# Designing a Minibinder Against TusC: A Worked Example

The target is TusC from Motilimonas, a subunit of the sulfurtransferase complex that helps pass sulfur along for the modification of transfer RNA; the chain used here may be one domain of it. The binder is a minibinder of 85 residues. Structures and binding effects alike are computed, the latter from a model's own estimate of the interface, and nothing here is measured.

Target sequence: MKLAILNTQAPHGNANARESLDAVLALSAFTEQLTVLFSGDGVYQLQPNQQPQAIMQRHIEPMFKLLDLYDVESVFVSLEDCQQRHLDPTQLAIPVTALSASDFNQVLQQQQYLIKF

Starting binder sequence: SERELLIRALRKIRKLAEATEEEAEQGGAASRGKSSFYVIPNRNFGNEDSLPGASPEEAKELIDILRSMADELEKLLEKLDEEEN

Modelled complex:
Amino acid sequence: MKLAILNTQAPHGNANARESLDAVLALSAFTEQLTVLFSGDGVYQLQPNQQPQAIMQRHIEPMFKLLDLYDVESVFVSLEDCQQRHLDPTQLAIPVTALSASDFNQVLQQQQYLIKF
Amino acid sequence: SERELLIRALRKIRKLAEATEEEAEQGGAASRGKSSFYVIPNRNFGNEDSLPGASPEEAKELIDILRSMADELEKLLEKLDEEEN
């Protein structure tokens, strides 16, 4: 089954980033066809910061280690949404692949279901 | 530990299955914003903010798979508990 997890909300004011991390952990054990995407305000979840105890940084680094452990290579971010928010995709907290709007939509169209956070 | 990871996975898979069923039964647009996540079938991609989520029939495949995964995890946890005790 091809399944995508889409992160669309900023990391403050809710638990959606943590809920998404838990879903990635659970599903990665059962499928290698998991795709993780960030768009809209969700790109702020990947913002680097200088405070090592910032709550978002403590959640993202363990997720990346798990994705690497399970050979999940499909971690994507919307290039346009990064540009609109003045974020450089090459300087985010974890390695991601920045996709154009066309390529981002193409990745979505390959999925059977999307779990949107 | 391996056991703790499996327990977390089991709880999350069950929650995903329950929320997917609830979302599909209540209609996507009417229930949007009440859950921390939202399941969207392929036919609604590109319009996911303005269209209903998956119906019970469309989501059944995902729900069945998630519940099967939960059953497998329960069996693994039972084996681990027997071996550790």

The site on the target combines three surfaces. One is a helical face running from Asn16 to Phe30, with acidic residues (Glu19, Asp22) toward one end and apolar ones (Ala26, Leu27, Phe30) toward the other. The second is a strand, Tyr113 to Phe117, with Leu6 on another strand. The third is the region around Asn105, Leu108 and Gln109, followed by the loop residues Gln111 and Gln112. The site therefore offers greasy patches, a few charges, and strand backbone able to form hydrogen bonds.

The binder has two helices joined by a long segment that includes a short strand. The model does not place the starting design on the target with confidence, so its contacts cannot be read. Each candidate below is made from the working design, the best found up to that point, and is compared with it.

## 1. L62F

The first candidate makes one substitution, L62F, in the binder's second helix. It is favored by the calculation and becomes the working design. Leucine's earlier contacts are unknown, because the starting complex has no reliable placement. In the new model, the binder's Phe62 rests against Leu3, Tyr113 and Ile115 of the target. A likely reason for the gain is that the larger aromatic ring offers more apolar surface to these residues.

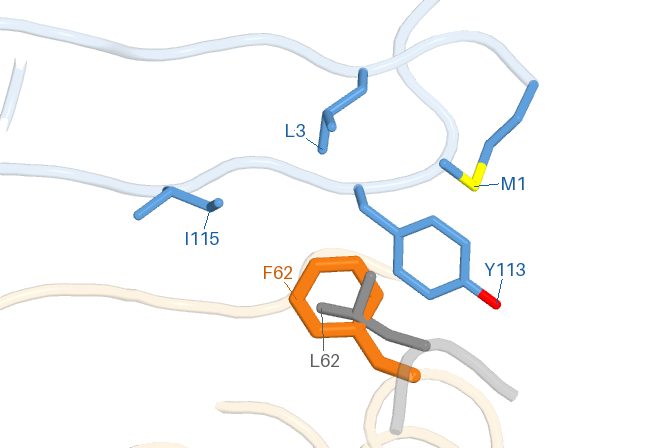
Close-up of L62F, with the old side chain in gray, the new one in orange, and target residues Met1, Leu3, Tyr113 and Ile115 in blue. The close-ups each come from a single predicted structure, whose polar contacts are dashed; a bond that most other predictions lack is treated as absent in the text.

## 2. I40V + L66F + L73K

This candidate joins I40V, in the loop after the binder's strand, to L66F and L73K in its second helix. Predicted affinity falls sharply, and the working design stays as it is. There, Ile40 lies against the target's Leu114, Leu66 only grazes Leu27, and Leu73 covers Phe30. The altered complex has no trustworthy placement, so the new contacts cannot be read. Lysine at 73 would put a charge where an apolar side chain met an aromatic ring, which may contribute, but the three effects cannot be separated.

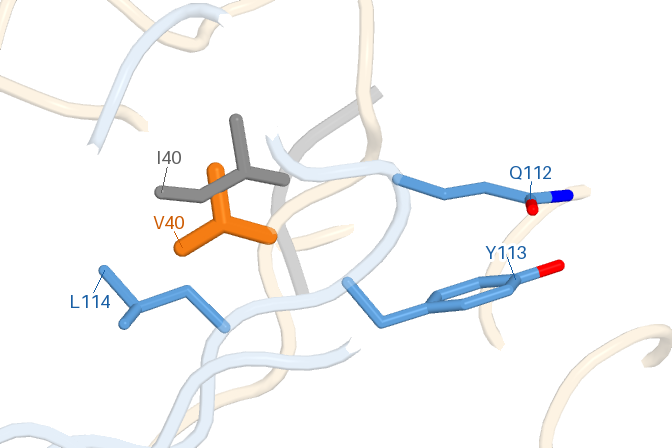
Close-up of I40V, with the variant laid onto the earlier design's pose, near target residues Gln112, Tyr113 and Leu114.

## 3. S36A + I40L + F45N

Here S36A falls in the binder's strand, while I40L and F45N fall in the loop that follows. The calculation sees essentially no change, and the substitutions are not carried forward. Residue 36 makes only marginal contact with the target's strand either way. Leu40 gives up Ile40's packing against Leu114 for light touches on Gln111, Gln112 and Tyr113, and Asn45 loses the hold that Phe45 had on Leu108. Elsewhere, the binder's Lys12 gains contact with the target's Ala26, which may offset part of the loss.

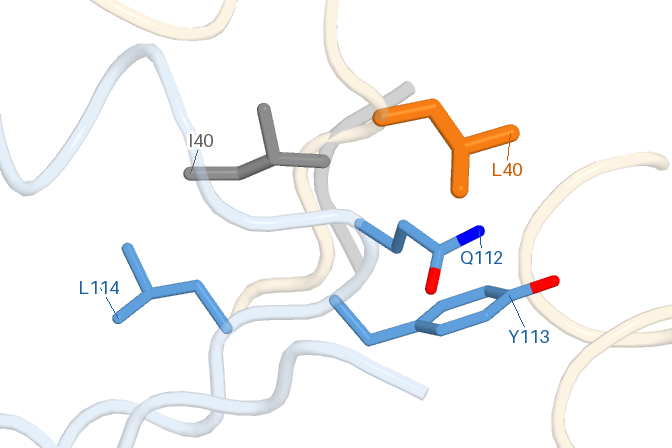
Close-up of I40L, near target residues Gln112, Tyr113 and Leu114.

## 4. F37I + I40L + F45N

The next candidate pairs I40L and F45N with F37I, in the binder's strand. Predicted binding is again about level with the working design, which is kept. Both Phe37 and Ile37 sit against the target's Ile115, but the backbone hydrogen bond between residue 37 and Lys116 is no longer seen. Leu40 touches the glutamine loop and Tyr113 lightly, Asn45 just reaches Gln109, and Lys12 again gains Ala26. Since either side chain at 37 is apolar, it is plausible that both suit Ile115.

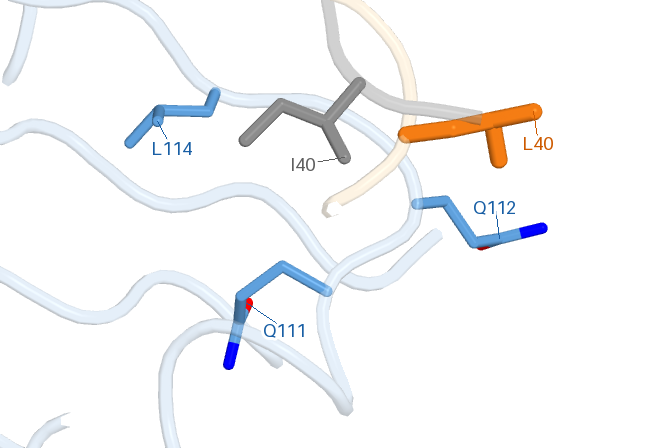
Close-up of I40L, near target residues Gln111, Gln112 and Leu114.

## 5. I13M

A single substitution, I13M, is tested in the binder's first helix. It is disfavored by the calculation, and isoleucine stays. Ile13 lies against Ala26 and Leu27 of the target; Met13 keeps both and adds Phe30. In the same model, however, the binder's Met69 loses its contact with Leu27. The longer side chain may thus gain one contact at the expense of another, although the contacts alone do not show why the balance is unfavorable.

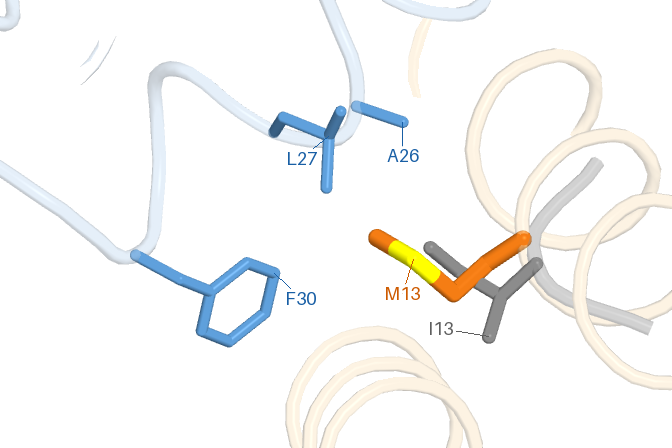
Close-up of I13M, near target residues Ala26, Leu27 and Phe30.

## 6. L16R + F45V + E72Q

This candidate combines L16R in the first helix, F45V in the loop and E72Q in the second helix. It is expected to reduce affinity by a wide margin, and it is set aside. In the working design, Leu16 packs against the target's Ile115, Phe45 against Leu108, and Glu72 against Phe30. No dependable placement remains after the changes. Arginine at 16 would bring a positive charge to an apolar contact, a plausible source of trouble, but the candidate does not isolate it from the other two substitutions.

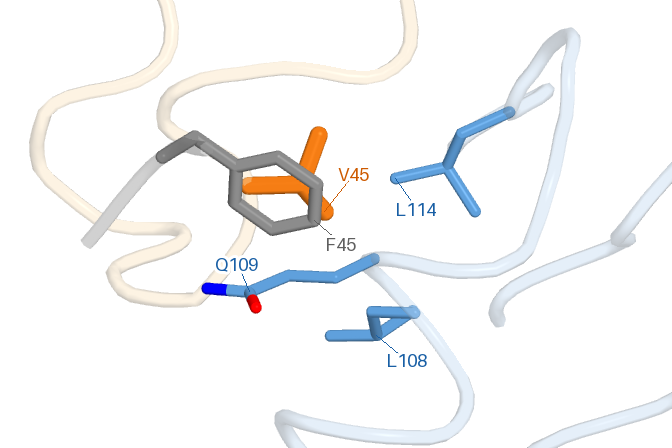
Close-up of F45V, near target residues Leu108, Gln109 and Leu114.

## 7. F37Y + Y38K + L51W

Two neighboring strand substitutions, F37Y and Y38K, are joined by L51W in a loop. Together they are predicted to impair binding, and the working design is unchanged. Its Phe37 meets the target's Ile115 and shares a backbone hydrogen bond with Lys116, its Tyr38 lies along Lys116, and its Leu51 grazes that same lysine. The model cannot settle where the changed binder sits. One reasonable suspicion is Y38K, which would set one positive charge beside another.

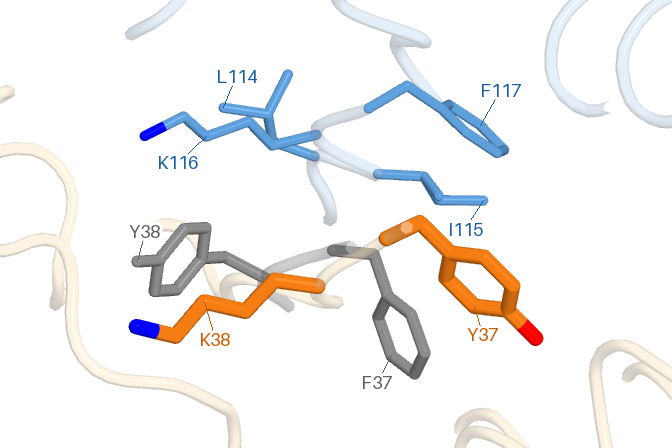
Close-up of F37Y and Y38K, near target residues Leu114, Ile115, Lys116 and Phe117.

## 8. I40V + E48F + L51R

All three substitutions, I40V, E48F and L51R, lie in binder loops. Predicted affinity barely moves, and none is carried forward. Val40 keeps Ile40's contact with the target's Leu114. Phe48 goes from Glu48's faint touch on Lys116 to broad packing against Leu6, Leu108, Leu114 and Lys116, while residue 51 trades a slight contact with Lys116 for one with Gln109. The contacts do not explain why so much added packing at 48 brings no predicted gain.

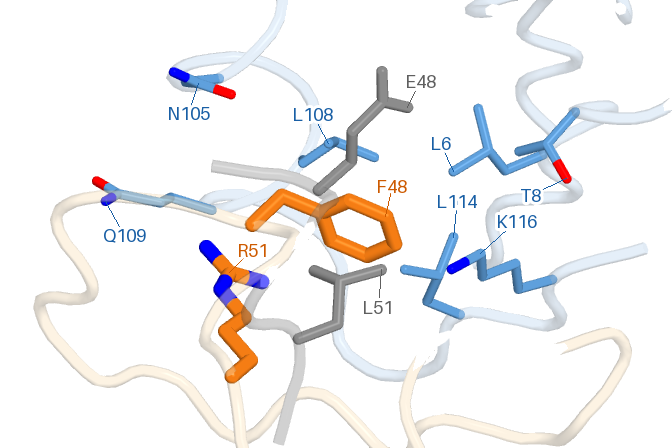
Close-up of E48F and L51R, near target residues Leu6, Thr8, Asn105, Leu108, Gln109, Leu114 and Lys116.

## 9. Y38T + E58T + E61V

This candidate places Y38T in the binder's strand and E58T and E61V in its second helix. The calculation disfavors it strongly, and the working design stands. In that design, Tyr38 covers the target's Lys116, Glu58 just touches Tyr113, and Glu61 forms a hydrogen bond with Tyr113. The modelled complex loses its confident placement. Threonine is much smaller than tyrosine, and valine's side chain cannot hydrogen-bond, so both changes may matter, in proportions that remain unknown.

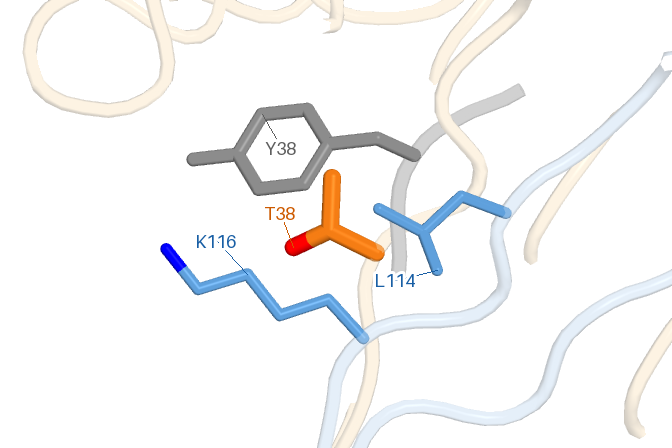
Close-up of Y38T, near target residues Leu114 and Lys116.

## 10. K12M + S35P + F37I

K12M, in the first helix, is combined with S35P just before the strand and F37I within it. The set is predicted to improve binding, and all three substitutions enter the working design. Lys12 had a salt bridge with the target's Glu19 and a hydrogen bond to its backbone; Met12 gives these up but still packs on Glu19, Asp22 and Ala23, and adds Ala26. Pro35 newly meets Phe117, and Ile37 retains Ile115. Backbone hydrogen bonds now link the binder's Ser36 to Lys116 and its Tyr38 to Leu114. The added apolar contact may help, but no one substitution can claim the gain.

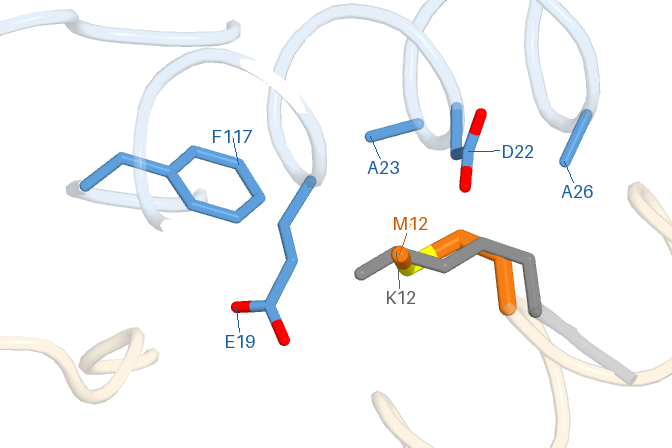
Close-up of K12M, near target residues Glu19, Asp22, Ala23, Ala26 and Phe117.

## 11. K15Y + N47S + E48P

The first helix receives K15Y, and the loop receives N47S and E48P. This candidate is favored by the calculation, and its substitutions are carried forward together. Lys15's salt bridge with the target's Glu19 gives way to a hydrogen bond and packing from Tyr15. Residue 47 still makes only slight contact with Asn105. Pro48 loses Glu48's hydrogen bond to Ser39 but keeps Leu6 and adds Leu108. The binder's Ile13, Pro35 and Ile40 also gain contacts, with Leu27, Ile115 and Gln112 respectively. Proline's apolar character may suit the leucines, though its share of the gain is not isolated.

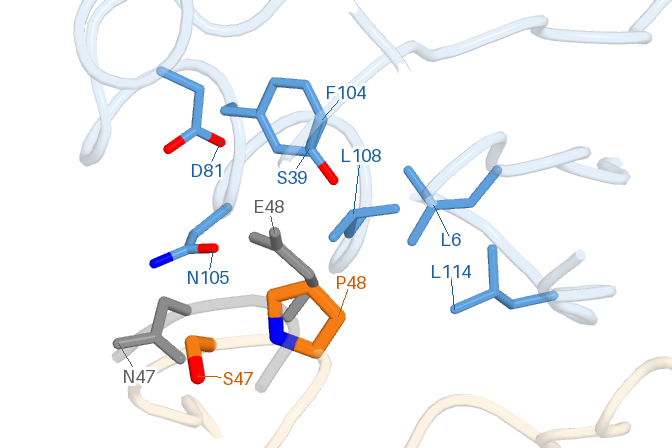
Close-up of E48P and N47S, near target residues Leu6, Ser39, Asp81, Phe104, Asn105, Leu108 and Leu114.

## 12. Y15K + N44P + F45D

Y15K restores the original lysine in the first helix, while N44P and F45D alter the loop. Predicted affinity falls, so the working design keeps Tyr15, Asn44 and Phe45. Lys15 recovers its salt bridge with the target's Glu19 and still packs on it. The loop fares differently: Asn44 had rested on Gln109, and Phe45 on Leu108 and Gln109, but neither replacement holds a steady contact. Charged aspartate is a poor substitute for an aromatic ring beside a leucine, which may account for part of the drop.

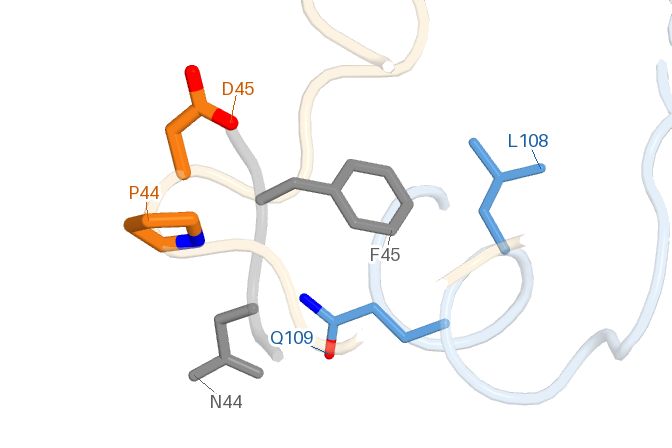
Close-up of F45D and N44P, near target residues Leu108 and Gln109.

## 13. R32P + S36A + K79R

The substitutions here are R32P in a loop, S36A in the strand and K79R in the second helix. Together they are expected to enhance affinity, and all three are adopted. Residues 32 and 79 have no steady contact with the target before or after. Ala36 keeps the backbone hydrogen bond with the target's Lys116 and now also packs against that residue. Losing serine's polar group may favor this packing, but the contacts cannot exclude an indirect contribution from the other two positions.

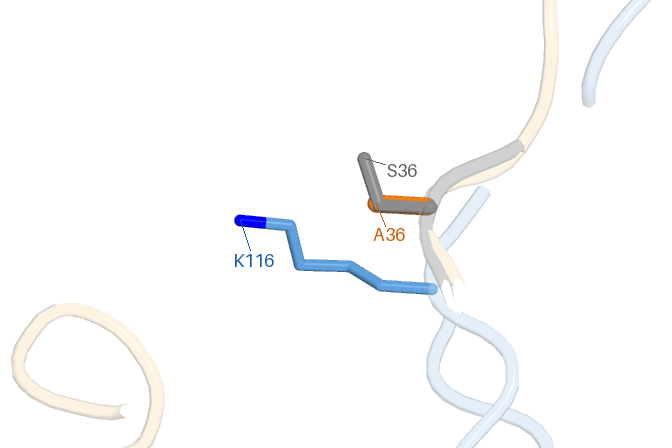
Close-up of S36A, near target residue Lys116.

## 14. S31V

This candidate carries S31V alone, in the loop before the strand. The calculation finds no meaningful difference, and serine is retained. Neither side chain has a steady contact with the target, which fits the flat result.

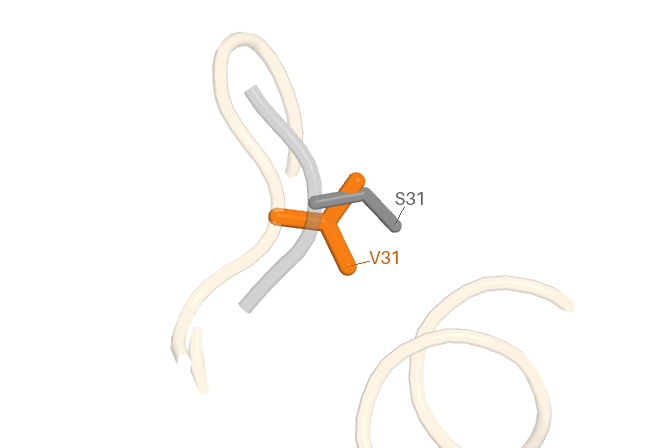
Close-up of S31V, with no target residue close enough to be drawn.

## 15. G53P

G53P is a lone substitution in the loop leading to the second helix. Predicted binding is effectively unchanged, and the working design keeps glycine. Position 53 does not steadily touch the target with either residue, so a small effect is unsurprising.

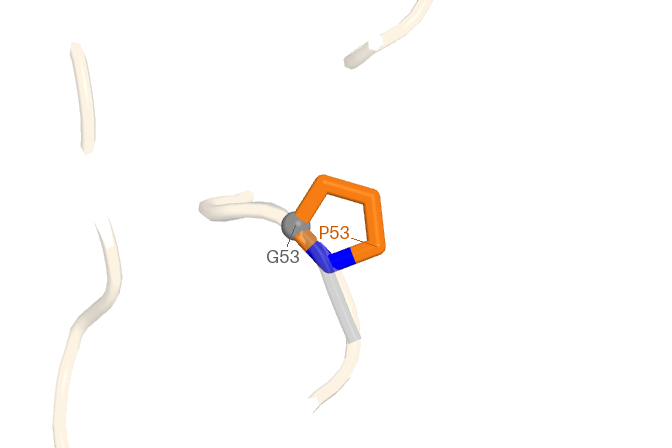
Close-up of G53P, with no target residue close enough to be drawn.

## 16. A9M + R43L + F45N

A9M in the first helix is tested with R43L and F45N in the loop. The combination is predicted to impair binding and is not kept. Met9 holds Ala9's contact with the target's Ala26 and adds Leu25, and the backbone of Leu43 gains a hydrogen bond to Gln109. Against this, Asn45 loses Phe45's packing on Leu108 and Gln109 along with its backbone hydrogen bond to Gln109. The binder's Ile40 and Gly46 also lose contacts, with Gln112 and Asn105. Small, polar asparagine may anchor this loop less well than phenylalanine, though A9M could also contribute.

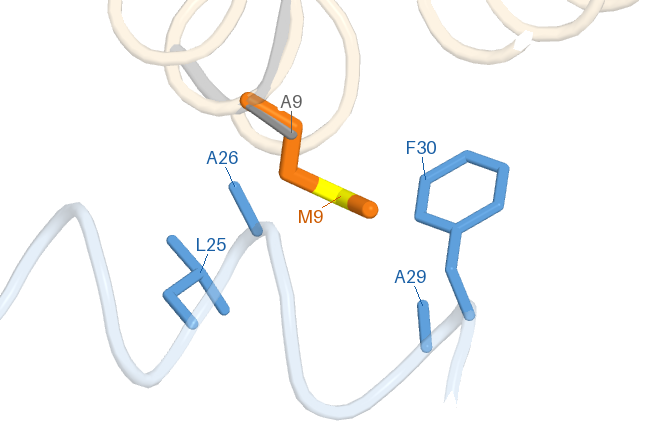
Close-up of A9M, near target residues Leu25, Ala26, Ala29 and Phe30.

## 17. I13M + N44K + F45N

I13M returns in the first helix, accompanied by N44K and F45N in the loop. The candidate is disfavored by the calculation, leaving the working design in place. As before, Met13 adds the target's Phe30 while the binder's Met69 loses Leu27. Lys44 and Asn45 only skim Gln109, and Gly46 loses its backbone hydrogen bond to Asn105. The result agrees with the earlier test of I13M alone, but weaker apolar contact at 45 may share the blame.

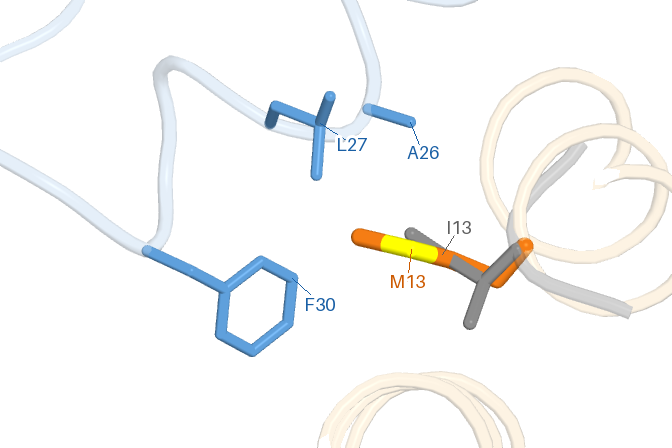
Close-up of I13M, near target residues Ala26, Leu27 and Phe30.

## 18. R43L + N44K + G46A

Three adjacent loop positions are covered by R43L, N44K and G46A. Predicted affinity is about the same, and the working design is retained. Leu43 adds a faint touch on the target's Gln109, Lys44 still packs on that residue, and Ala46 preserves the backbone hydrogen bond to Asn105. With the main contacts intact, a neutral result is reasonable.

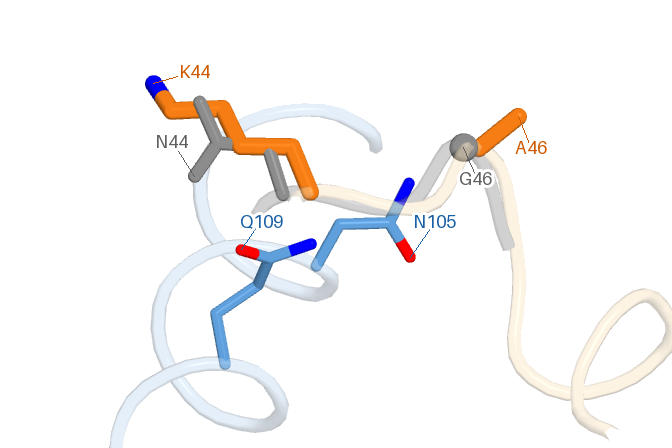
Close-up of N44K and G46A, near target residues Asn105 and Gln109.

## The best design

The best design overall is the one reached with R32P + S36A + K79R, which also carries L62F, K12M + S35P + F37I, and K15Y + N47S + E48P. Its predicted binding is far better than that of the starting design, and the model places it with confidence.

Final binder sequence: SERELLIRALRMIRYLAEATEEEAEQGGAASPGKPAIYVIPNRNFGSPDSLPGASPEEAKEFIDILRSMADELEKLLERLDEEEN

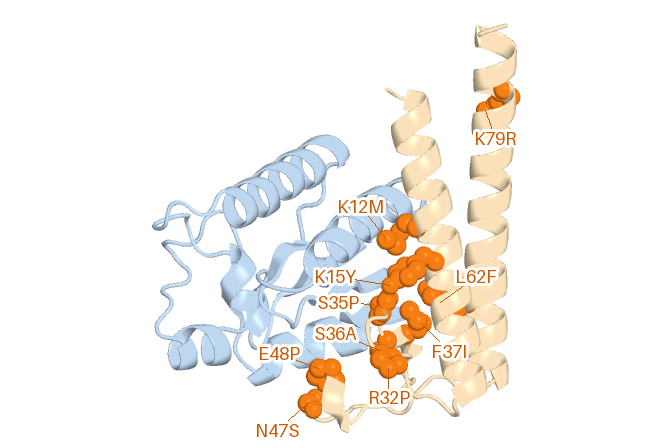
The whole final complex, with the target in pale blue, the binder in pale orange, and the side chains that differ from the start shown as orange spheres.

## What this target wants from a binder

The predictions favor an apolar core. At position 62, phenylalanine is preferred over leucine, a result seen in isolation, and it meets the target's Tyr113 and Ile115. At 13, isoleucine is preferred over methionine, also tested alone. Leu16, Met69 and Leu73 complete this surface against Ile115, Leu27 and Phe30. Charge at 16 or 73 looks unwise, although each appeared only within a losing combination.

Near the target's Glu19, the best design uses Met12 for packing and Tyr15 for packing plus a hydrogen bond. Lysine can form a salt bridge from either position, so the preference for these replacements rests on combined results.

Along the strand, backbone pairing with Lys116 and Leu114 is worth preserving. An apolar residue suits 37, a small one is accepted at 36, and tyrosine at 38 is the safest choice, since both candidates that replaced it lost ground in company with other changes.

In the loop, Phe45 packs on Leu108 and Gln109. Asparagine there was neutral in two early combinations but accompanied losses in two later ones, so phenylalanine is favored with some doubt. Position 40 tolerates isoleucine, leucine or valine in some settings, and proline at 48 belongs to a favorable set. Positions 31 and 53, away from the target, matter little with the substitutions tried.

The broader lesson is that more contact does not guarantee a better prediction: Met13 and Phe48 both gained neighbors without a predicted gain in affinity. The predictions favor matching apolar side chains to the greasy patches, keeping the strand's backbone bonds, and avoiding changes that cost existing contacts elsewhere.